Scientist: The target is a DUF5666 domain-containing protein from Microbulbifer: MKKALLLFCALCSVNGWASGGYIAQSVEITAVANTAANGMSFTVKTANGNGLCNGESITFPLSVAGNAGNNEEIHSRAYAAALTALTTGKKVSIYSYEDSSVCNRAAFIEIFQ

The starting nanobody, numbered sequentially along its chain like the target, is: EVQLVESGGGLVQPGGSLRLSCAASGFTFSSRLSSWVRQAPGKGLEWIGEIDSGGGTAYNPSLKSLVTISRDNSKNTLYLQMNSLRAEDTATYYCTAEGDSKDWSPDGLFYWGQGTTVTVSS

This is the structural model for those sequences.
């Protein structure tokens, strides 16, 4: 078991997506804060779903928006989806491309019924 | 007790450089998004930039060429390097960090330091 884990970890070290993943799945958005310290990130609160960050604050920093980071357009689209989910009550799933072990590098949000 | 303590402020001449430090204690600094904010006398708060837990940065476009934010998670310390300082950079400089997710008040979402004053003058 430990030997098999070490083999998979070696493969993870060559893949830029090895640490990516969903941090919240099928959650409700219960609050949205439009800035952090008057800066370029926004924060949401989630509930009634699954994942590491369900029930936690989830931060969408500008620095991880888009492949090269700092893509304001992609970041604003995520904010719009969060507001839409808050106002309609629809569920969302939230994904981090670079680090799915924390709740403050969120980049992707999908809204669905 | 949660603390953010800025240091390194003082008097500096125009064109000079200065590095500010922010020492964090009482929480897990390495996992938090952190930022620098300044307030010039008689003016509102001006966001300088932020650094995520993985080291990714975003900056105020008007300041981007003059400042660099870094962190040393092993020392629980946030840094602000400022170069080519001008009189208009005279301000109190604050560091912030993401607060506990359980307190959604404006004061609880982000921790704030007490500030350190930088004066740029001949």
């Amino acid at each position: 078991m430990k030997k098999a884990l070490l083999l998979f970890c070696a493969l993870c070290s060559v893949n830029g997506w090895a640490s990516g993943g969903y941090i919240a799945q099928s959650v409700e958005i219960t609050a949205v804060a439009n800035t952090a310290a008057n800066g370029m990130s926004f924060t949401v609160k989630t509930a009634n779903g699954n994942g590491l960050c369900n029930g936690e604050s989830i931060t969408f920093p500008l620095s991880v928006a888009g492949n090269a980071g700092n893509n304001e357009e992609i970041h604003s689209r995520a904010y719009a989806a969060a507001l839409t989910a808050l106002t309609t009550g629809k569920k969302v799933s939230i994904y981090s491309y670079e680090d799915s072990s924390v709740c403050n590098r969120a980049a992707f949000i999908e809204i669905f019924q | 007790e949660v603390q953010l303590v800025e240091s390194g402020g003082g008097l500096v001449q125009p064109g000079g450089s200065l590095r500010l430090s922010c020492a964090a204690s009482g929480f897990t600094f390495s996992s938090r998004l952190s930022s620098w904010v300044r307030q010039a006398p008689g003016k509102g708060l001006e966001w300088i930039g932020e650094i995520d837990s993985g080291g990714g940065t975003a900056y105020n476009p008007s300041l981007k060429s003059l400042v660099t934010i870094s962190r040393d998670n092993s020392k629980n310390t946030l840094y602000l390097q400022m170069n080519s300082l001008r009189a208009e950079d005279t301000a109190t400089y604050y560091c912030t960090a993401e607060g506990d997710s359980k307190d959604w008040s404006p004061d609880g979402l982000f921790y704030w330091g007490q500030g350190t004053t930088v004066t740029v003058s001949s």

Colleague: The structures and binding changes are all computed predictions, with no measurement to confirm them.

Scientist: Is the interaction with the target likely to be reinforced by the binder replacements S53L and A58T, in CDR2?

Colleague: No, it is likely to be greatly undermined. Binder S53 hydrogen-bonds to target N104, and binder A58 rests against target L62. Leucine's side chain cannot make that bond, and threonine may crowd the contact, but the variant has no reliable docked structure to confirm either idea.

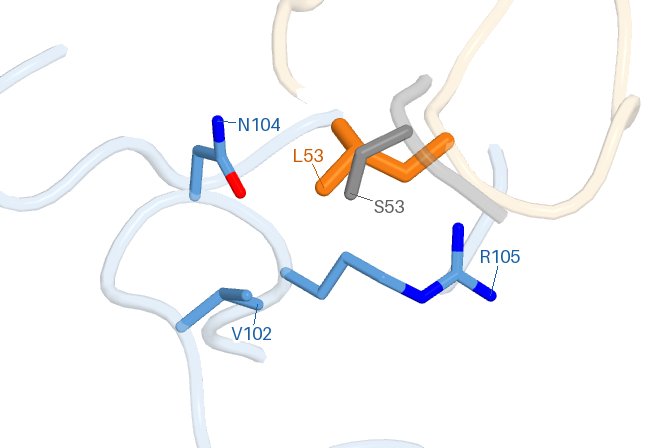
S53L beside target V102, N104 and R105, with the old side chain gray, the new one orange and target residues blue. The close-ups each come from a single predicted structure, whose polar contacts are dashed; the text goes by what most predictions agree on, which may be fewer bonds.

Scientist: What do L33A, T57V and S101K, one in each CDR, do to the strength of the complex?

Colleague: They are predicted to weaken it sharply. In the parent sequence, L33 lies against target P61, the T57 backbone bonds to target N70, and S101 hydrogen-bonds to target E56. The new contacts are uncertain. Lysine complements glutamate in charge but may fit poorly in serine's place, while alanine offers less nonpolar surface than leucine.

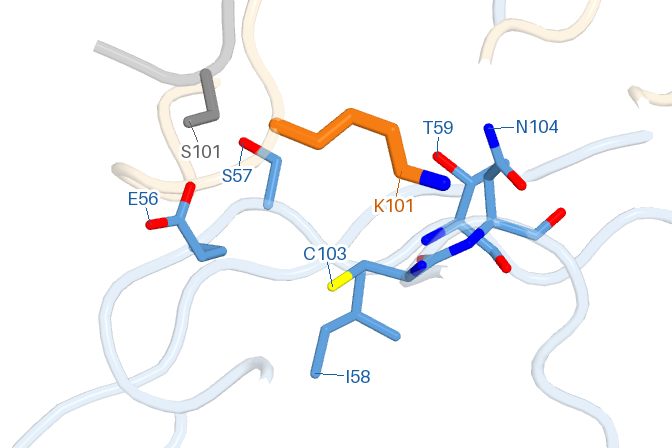
S101K laid onto the parent's pose, near target E56, S57 and T59.

Scientist: Do E50W, G54D and Y59G, all in CDR2, make the association less stable?

Colleague: Yes, far less stable in the prediction, with no dependable binding arrangement. Binder E50 lies against target M40 and hydrogen-bonds to its backbone, a fit that bulky tryptophan probably spoils. Binder G54 and Y59 only graze target R105 and M40, respectively, though moving glycines could also alter the loop's flexibility.

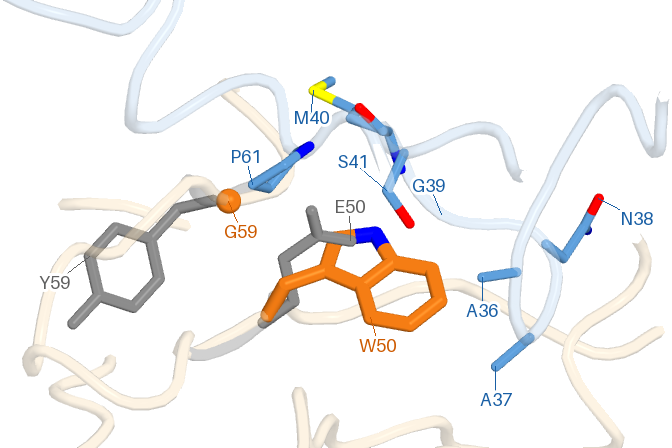
E50W and Y59G laid onto the parent's pose, near target N38, G39 and M40.

Scientist: Is complex formation favoured or disfavoured by S53W with G54D?

Colleague: Strongly disfavoured, the prediction says. Aspartate might attract nearby target R105, but tryptophan removes the small hydroxyl that bonds to target N104. The variant cannot be placed with confidence, and either the added bulk or the lost glycine could be responsible.

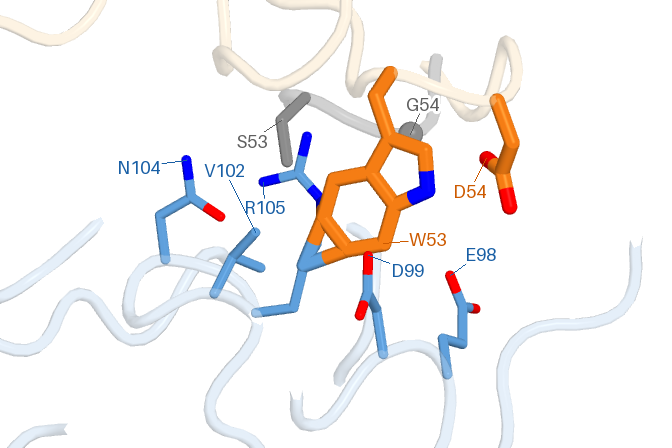
S53W and G54D near target D99, V102, N104 and R105.

Scientist: Are G56E and Y59F in CDR2, with F110A in CDR3, likely to reinforce the interaction?

Colleague: No, they likely undermine it. Binder G56 skims target S63 and R105, binder Y59 skims target M40, and binder F110 sits against target A36. Alanine gives up that last ring's surface and glutamate may strain CDR2, although where the new side chains settle is unclear.

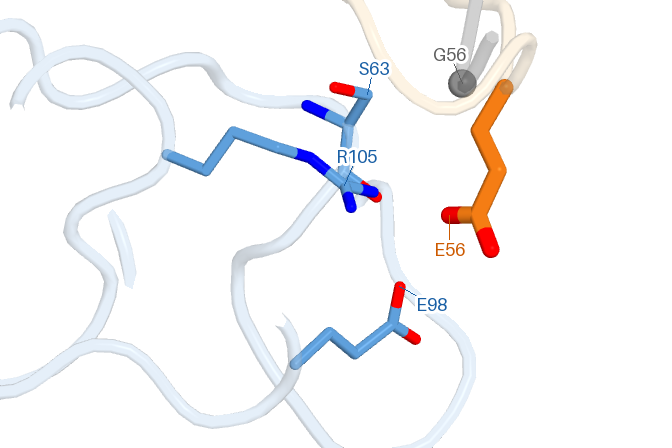
G56E near target S63, E98 and R105.

Scientist: What does G56E do to the strength of the complex when paired with A58T?

Colleague: The pair is expected to weaken it. Any attraction between the new glutamate and target R105 seems insufficient, and branched threonine may suit target L62 less well than alanine does. Without a trustworthy structure, neither explanation takes precedence.

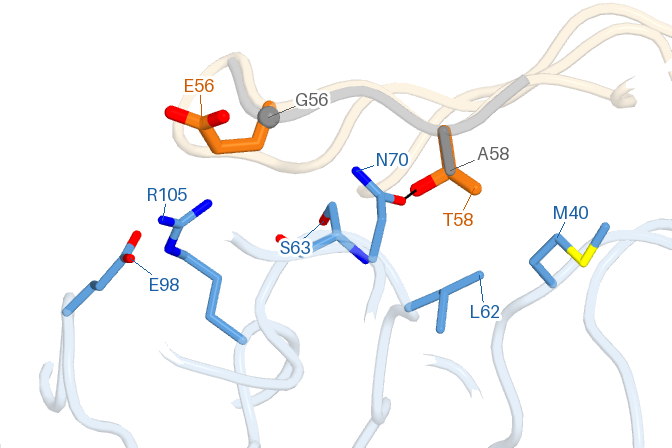
A58T and G56E near target M40, L62, S63 and R105.

Scientist: Do S53G, A58Y and S101A make the association less stable?

Colleague: Yes, the computed association is much less stable, and its geometry is unresolved. This step removes the binder hydroxyls that bond to target N104 and E56, and puts a large ring where alanine meets target L62. Lost hydrogen bonds and crowding are both plausible costs.

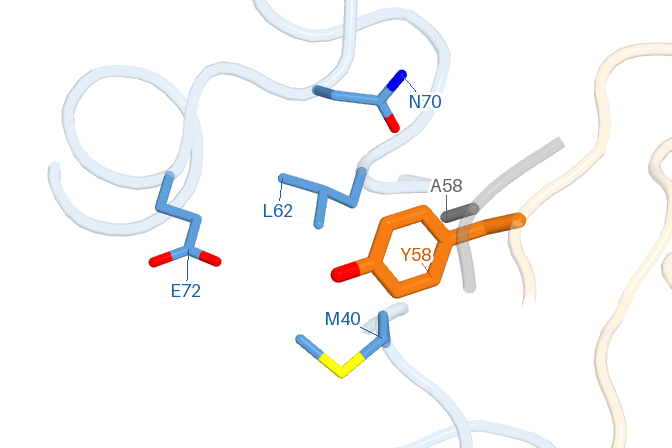
A58Y near target M40, L62, N70 and E72.

Scientist: Is complex formation favoured or disfavoured by A58Q and S101H?

Colleague: It is predicted to be heavily disfavoured. Both are small residues in the parent sequence, with A58 against target L62 and S101 against target E56 and S57. No clear new contacts emerge, but larger polar side chains may keep these loops from approaching as closely.

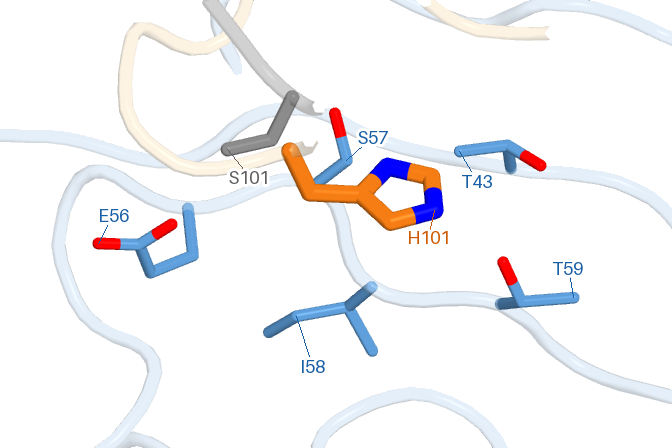
S101H laid onto the parent's pose, near target E56, S57 and T59.

Scientist: Is the interaction likely to be reinforced by L33I, G56S and E98Q?

Colleague: No, likely undermined. Binder E98, in CDR3, hydrogen-bonds to target T59 and N104, and neutral glutamine may be a poorer acceptor. Isoleucine shifts the branching beside target P61, while serine adds a hydroxyl near target R105. The variant's placement is too uncertain to separate these effects.

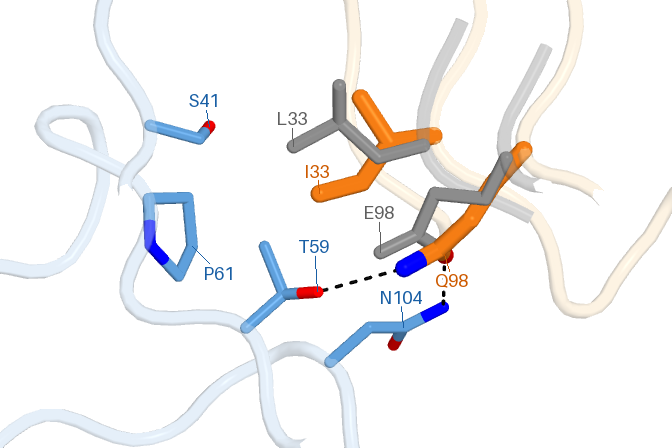
L33I and E98Q near target S41, T59, P61 and N104.

Scientist: What do F29I and S34M in CDR1, together with G56S, do to the strength of the complex?

Colleague: Nothing notable is predicted, so the starting design remains the parent sequence. Binder positions 29 and 34 have no lasting target contact before or after. The new S56 hydrogen-bonds to target R105, and binder F110 gains contact with target A37. However, binder E50 loses its bond to target M40, and binder S101 loses its hold on target E56. The gains and losses may cancel.

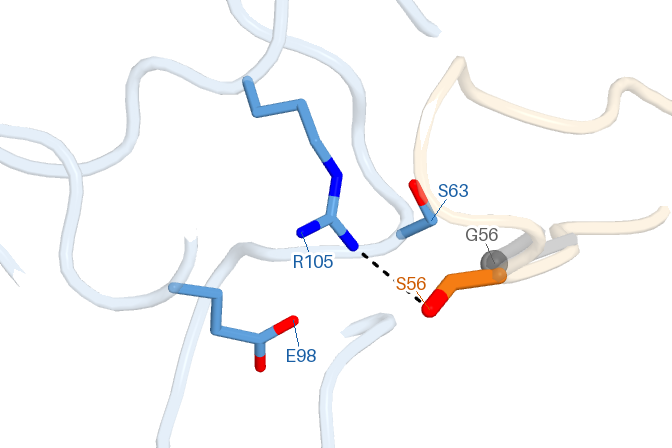
G56S near target S63, E98 and R105.

Scientist: Do S31A in CDR1, with E50T and G54A, make the association less stable?

Colleague: Yes, it is expected to be far less stable, with no well-defined docking. Binder S31 bonds to target N104 through its backbone, which alanine could still do. Threonine, though, may be too short to reach the target M40 backbone, and alanine at binder position 54 may restrict the turn.

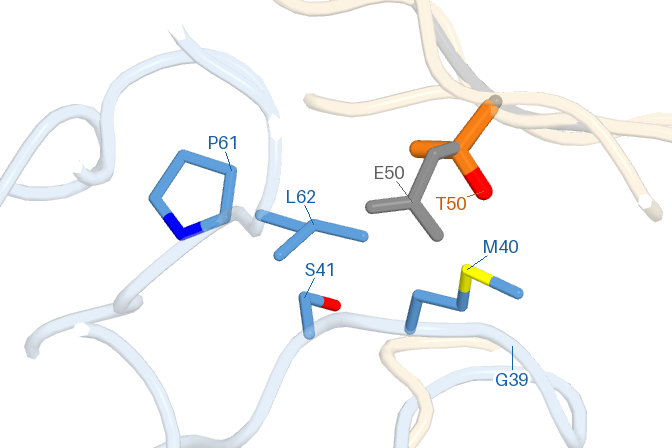
E50T laid onto the parent's pose, near target G39, M40 and S41.

Scientist: Is complex formation favoured or disfavoured by R32D, D52Y and W104T, spread across the CDRs?

Colleague: Strongly disfavoured in the computation. Binder W104 covers target A31, V32, A33, T43, V44 and K45 and hydrogen-bonds to target S57. Threonine could hardly span that strand surface. Binder D52 bonds to target S63 and forms a salt bridge with target R105, which neutral tyrosine cannot keep. R32D also reverses a charge beside target N104. The new arrangement is uncertain, as is each replacement's share.

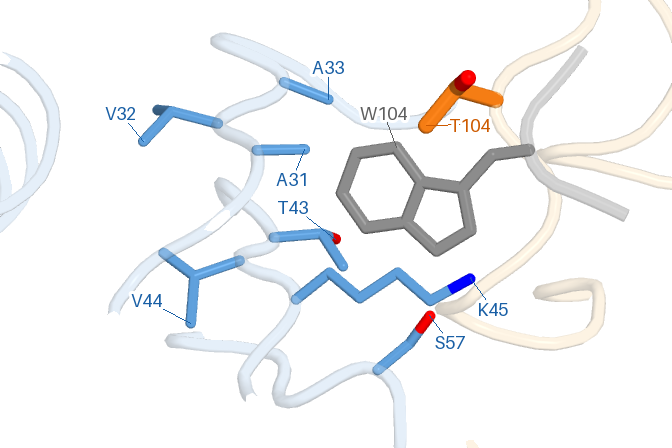
W104T laid onto the parent's pose, near target A31, A33, T43, K45 and S57.

Scientist: Are R32I, E50L and S53N likely to reinforce the interaction?

Colleague: No, they likely undermine it severely, leaving no credible docked structure. Leucine's side chain cannot keep binder E50's bond to the target M40 backbone. Asparagine can hydrogen-bond but may meet target N104 differently from serine, and isoleucine removes a charge near that same residue.

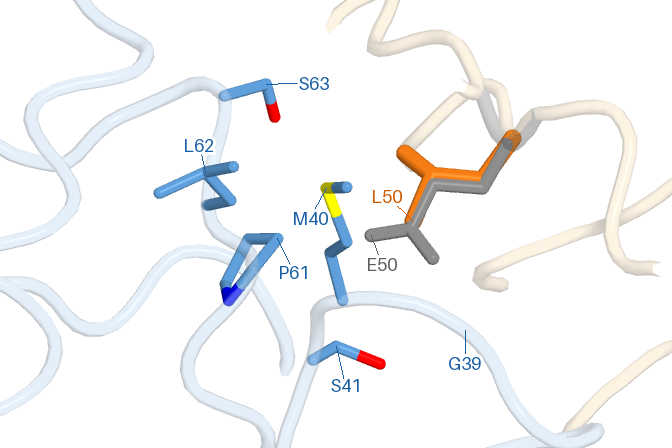
E50L laid onto the parent's pose, near target M40, S41 and P61.

Scientist: What do S53T, A58Y and F110Y do to the strength of the complex?

Colleague: They weaken the modelled complex. Threonine retains a hydroxyl for target N104, and F110Y retains a ring for target A36. A58Y is the largest change in size, so crowding at target L62 is a reasonable suspicion, but the new contacts cannot be read reliably.

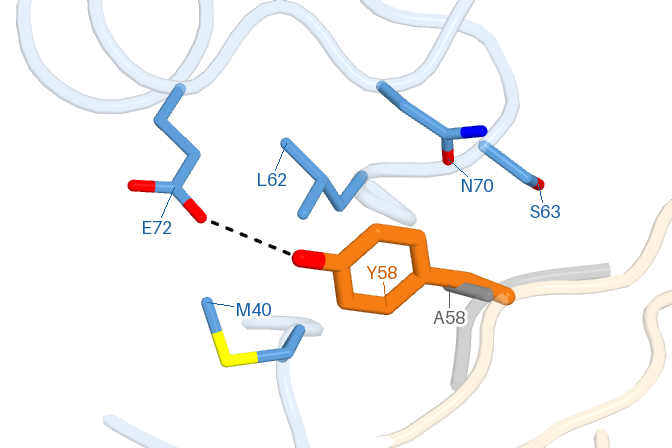
A58Y near target M40, L62, S63 and N70.

Scientist: Do F29I and R32K, both in CDR1, make the association less stable?

Colleague: No, it is predicted to become more stable, and both replacements enter the parent sequence. Binder position 29 still makes no persistent target contact, and lysine brushes target N104 as arginine does, keeping the positive charge. Binder S101 even loses its packing against target E56, so the contacts don't explain the gain.

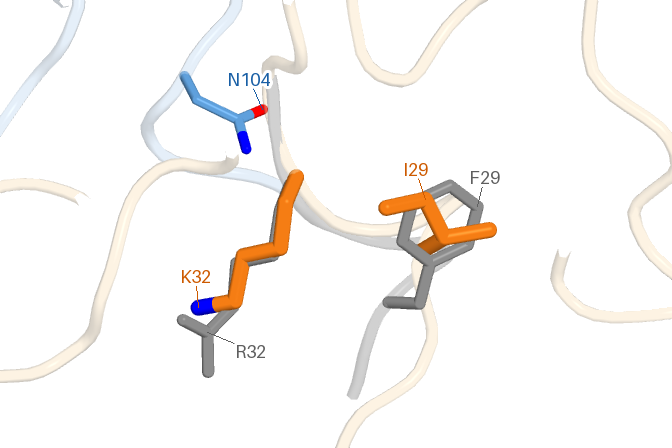
R32K and F29I, shown with target N104.

Scientist: Is complex formation favoured or disfavoured by S35L in CDR1 and E98I in CDR3?

Colleague: It is computed to be greatly disfavoured. Isoleucine cannot replace binder E98's hydrogen bonds to target T59 and N104. Binder S35 only just reaches target A37, and leucine may be too large there. Both are inferences, since the variant finds no convincing position.

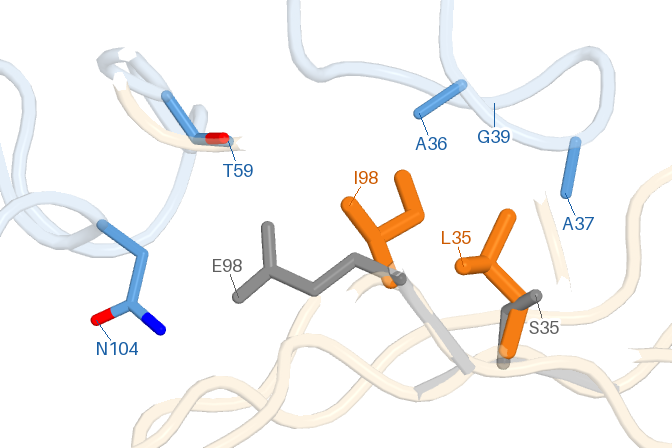
E98I and S35L laid onto the parent's pose, near target A37, T59 and N104.

Scientist: Is the interaction likely to be reinforced by L33V in CDR1 and K102W in CDR3?

Colleague: No, likely undermined. In the current parent sequence, L33 lightly touches target S41, T59, P61 and N104, whereas valine settles against N104. Tryptophan, like the lysine it replaces, only skims target K45, so it removes a charge with little apparent return. These contacts don't clearly account for the loss.

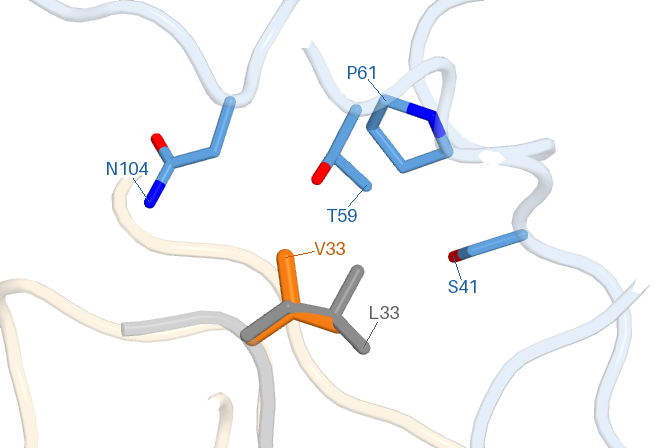
L33V near target S41, T59, P61 and N104.

Scientist: What do S34M in CDR1, with G108E and F110R in CDR3, do to the strength of the complex?

Colleague: They are predicted to strengthen it greatly, and all three join the parent sequence. Binder R110 lies against target A37, where phenylalanine meets target A36, while binder positions 34 and 108 remain without steady contact. Binder framework residue W47 also gains contact with target A37, and the backbones of binder K102 and D103 gain bonds to target E56 and S57, respectively. Binder W104 loses its bond to target S57. CDR3 may be seating differently, but no single replacement can take the credit.

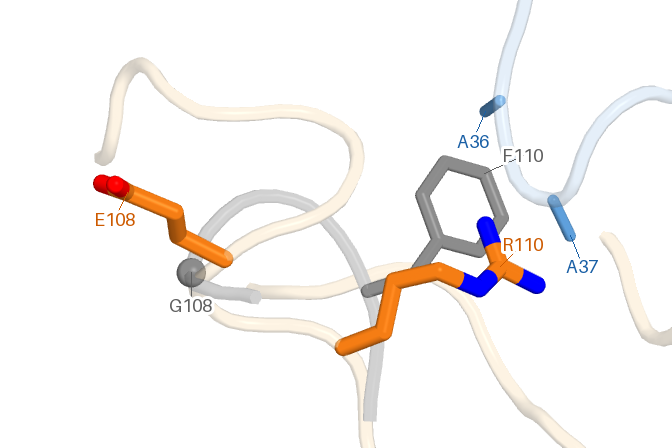
F110R and G108E, shown with target A36 and A37.

Scientist: Do K32R and Y59N make the association less stable?

Colleague: No, predicted stability is about the same, and the parent sequence stays. Binder positions 32 and 59 still only graze target N104 and M40, which may explain the tolerance. Binder K102 gains a backbone bond to target K45, while binder S101 loses one to target S57.

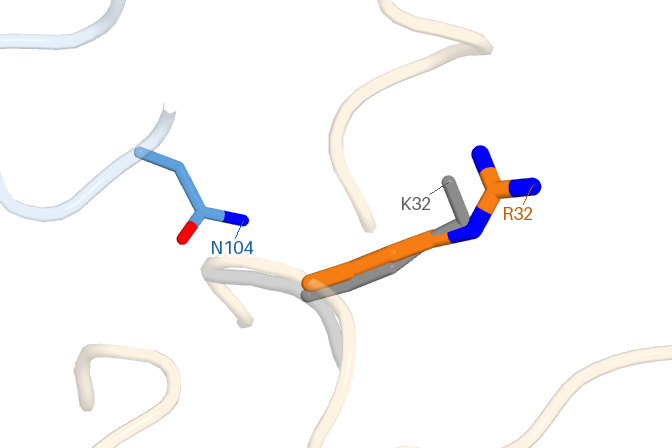
K32R beside target N104.

Scientist: Which design comes out best overall?

Colleague: The one carrying F29I, R32K, S34M, G108E and F110R. It is predicted to bind far better than the start, with moderate confidence in its modelled interface: EVQLVESGGGLVQPGGSLRLSCAASGFTISSKLMSWVRQAPGKGLEWIGEIDSGGGTAYNPSLKSLVTISRDNSKNTLYLQMNSLRAEDTATYYCTAEGDSKDWSPDELRYWGQGTTVTVSS

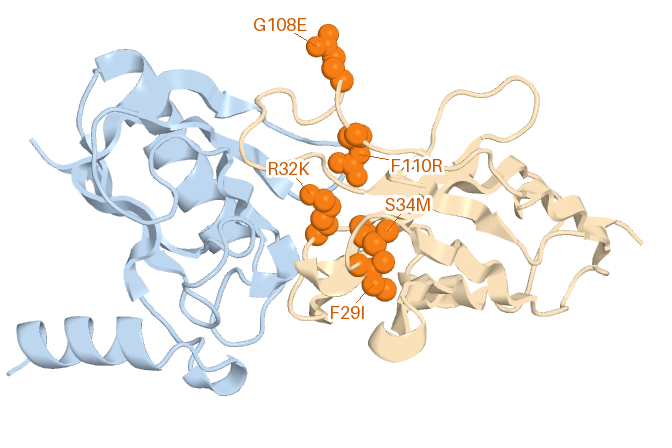
The whole final complex, with the target pale blue, the binder pale orange and side chains that differ from the start as orange spheres.

Scientist: So what does this target want from a binder?

Colleague: The predictions favour a large aromatic at binder position 104, covering the target strands around A33 and T43. They favour acidic binder residues at the polar sites: E50 for the target M40 backbone, D52 for target S63 and R105, and E98 for target T59 and N104. Small binder side chains seem to suit the close approaches, with S53 at target N104, S101 at target E56 and S57, and A58 at target M40 and L62. Binder W47, D107 and R110 gather around the target loop from A36 to M40, and the CDR3 backbone bonds to target E56 and S57.

They disfavour designs that enlarge binder positions 53, 58 or 101, remove those acids, shrink W104, replace G54 or L33, or put glutamate at 56. Every step combines replacements, so these preferences are inferred. The predicted gains come from changes at the edge of the interface or outside it, with the central side chains kept.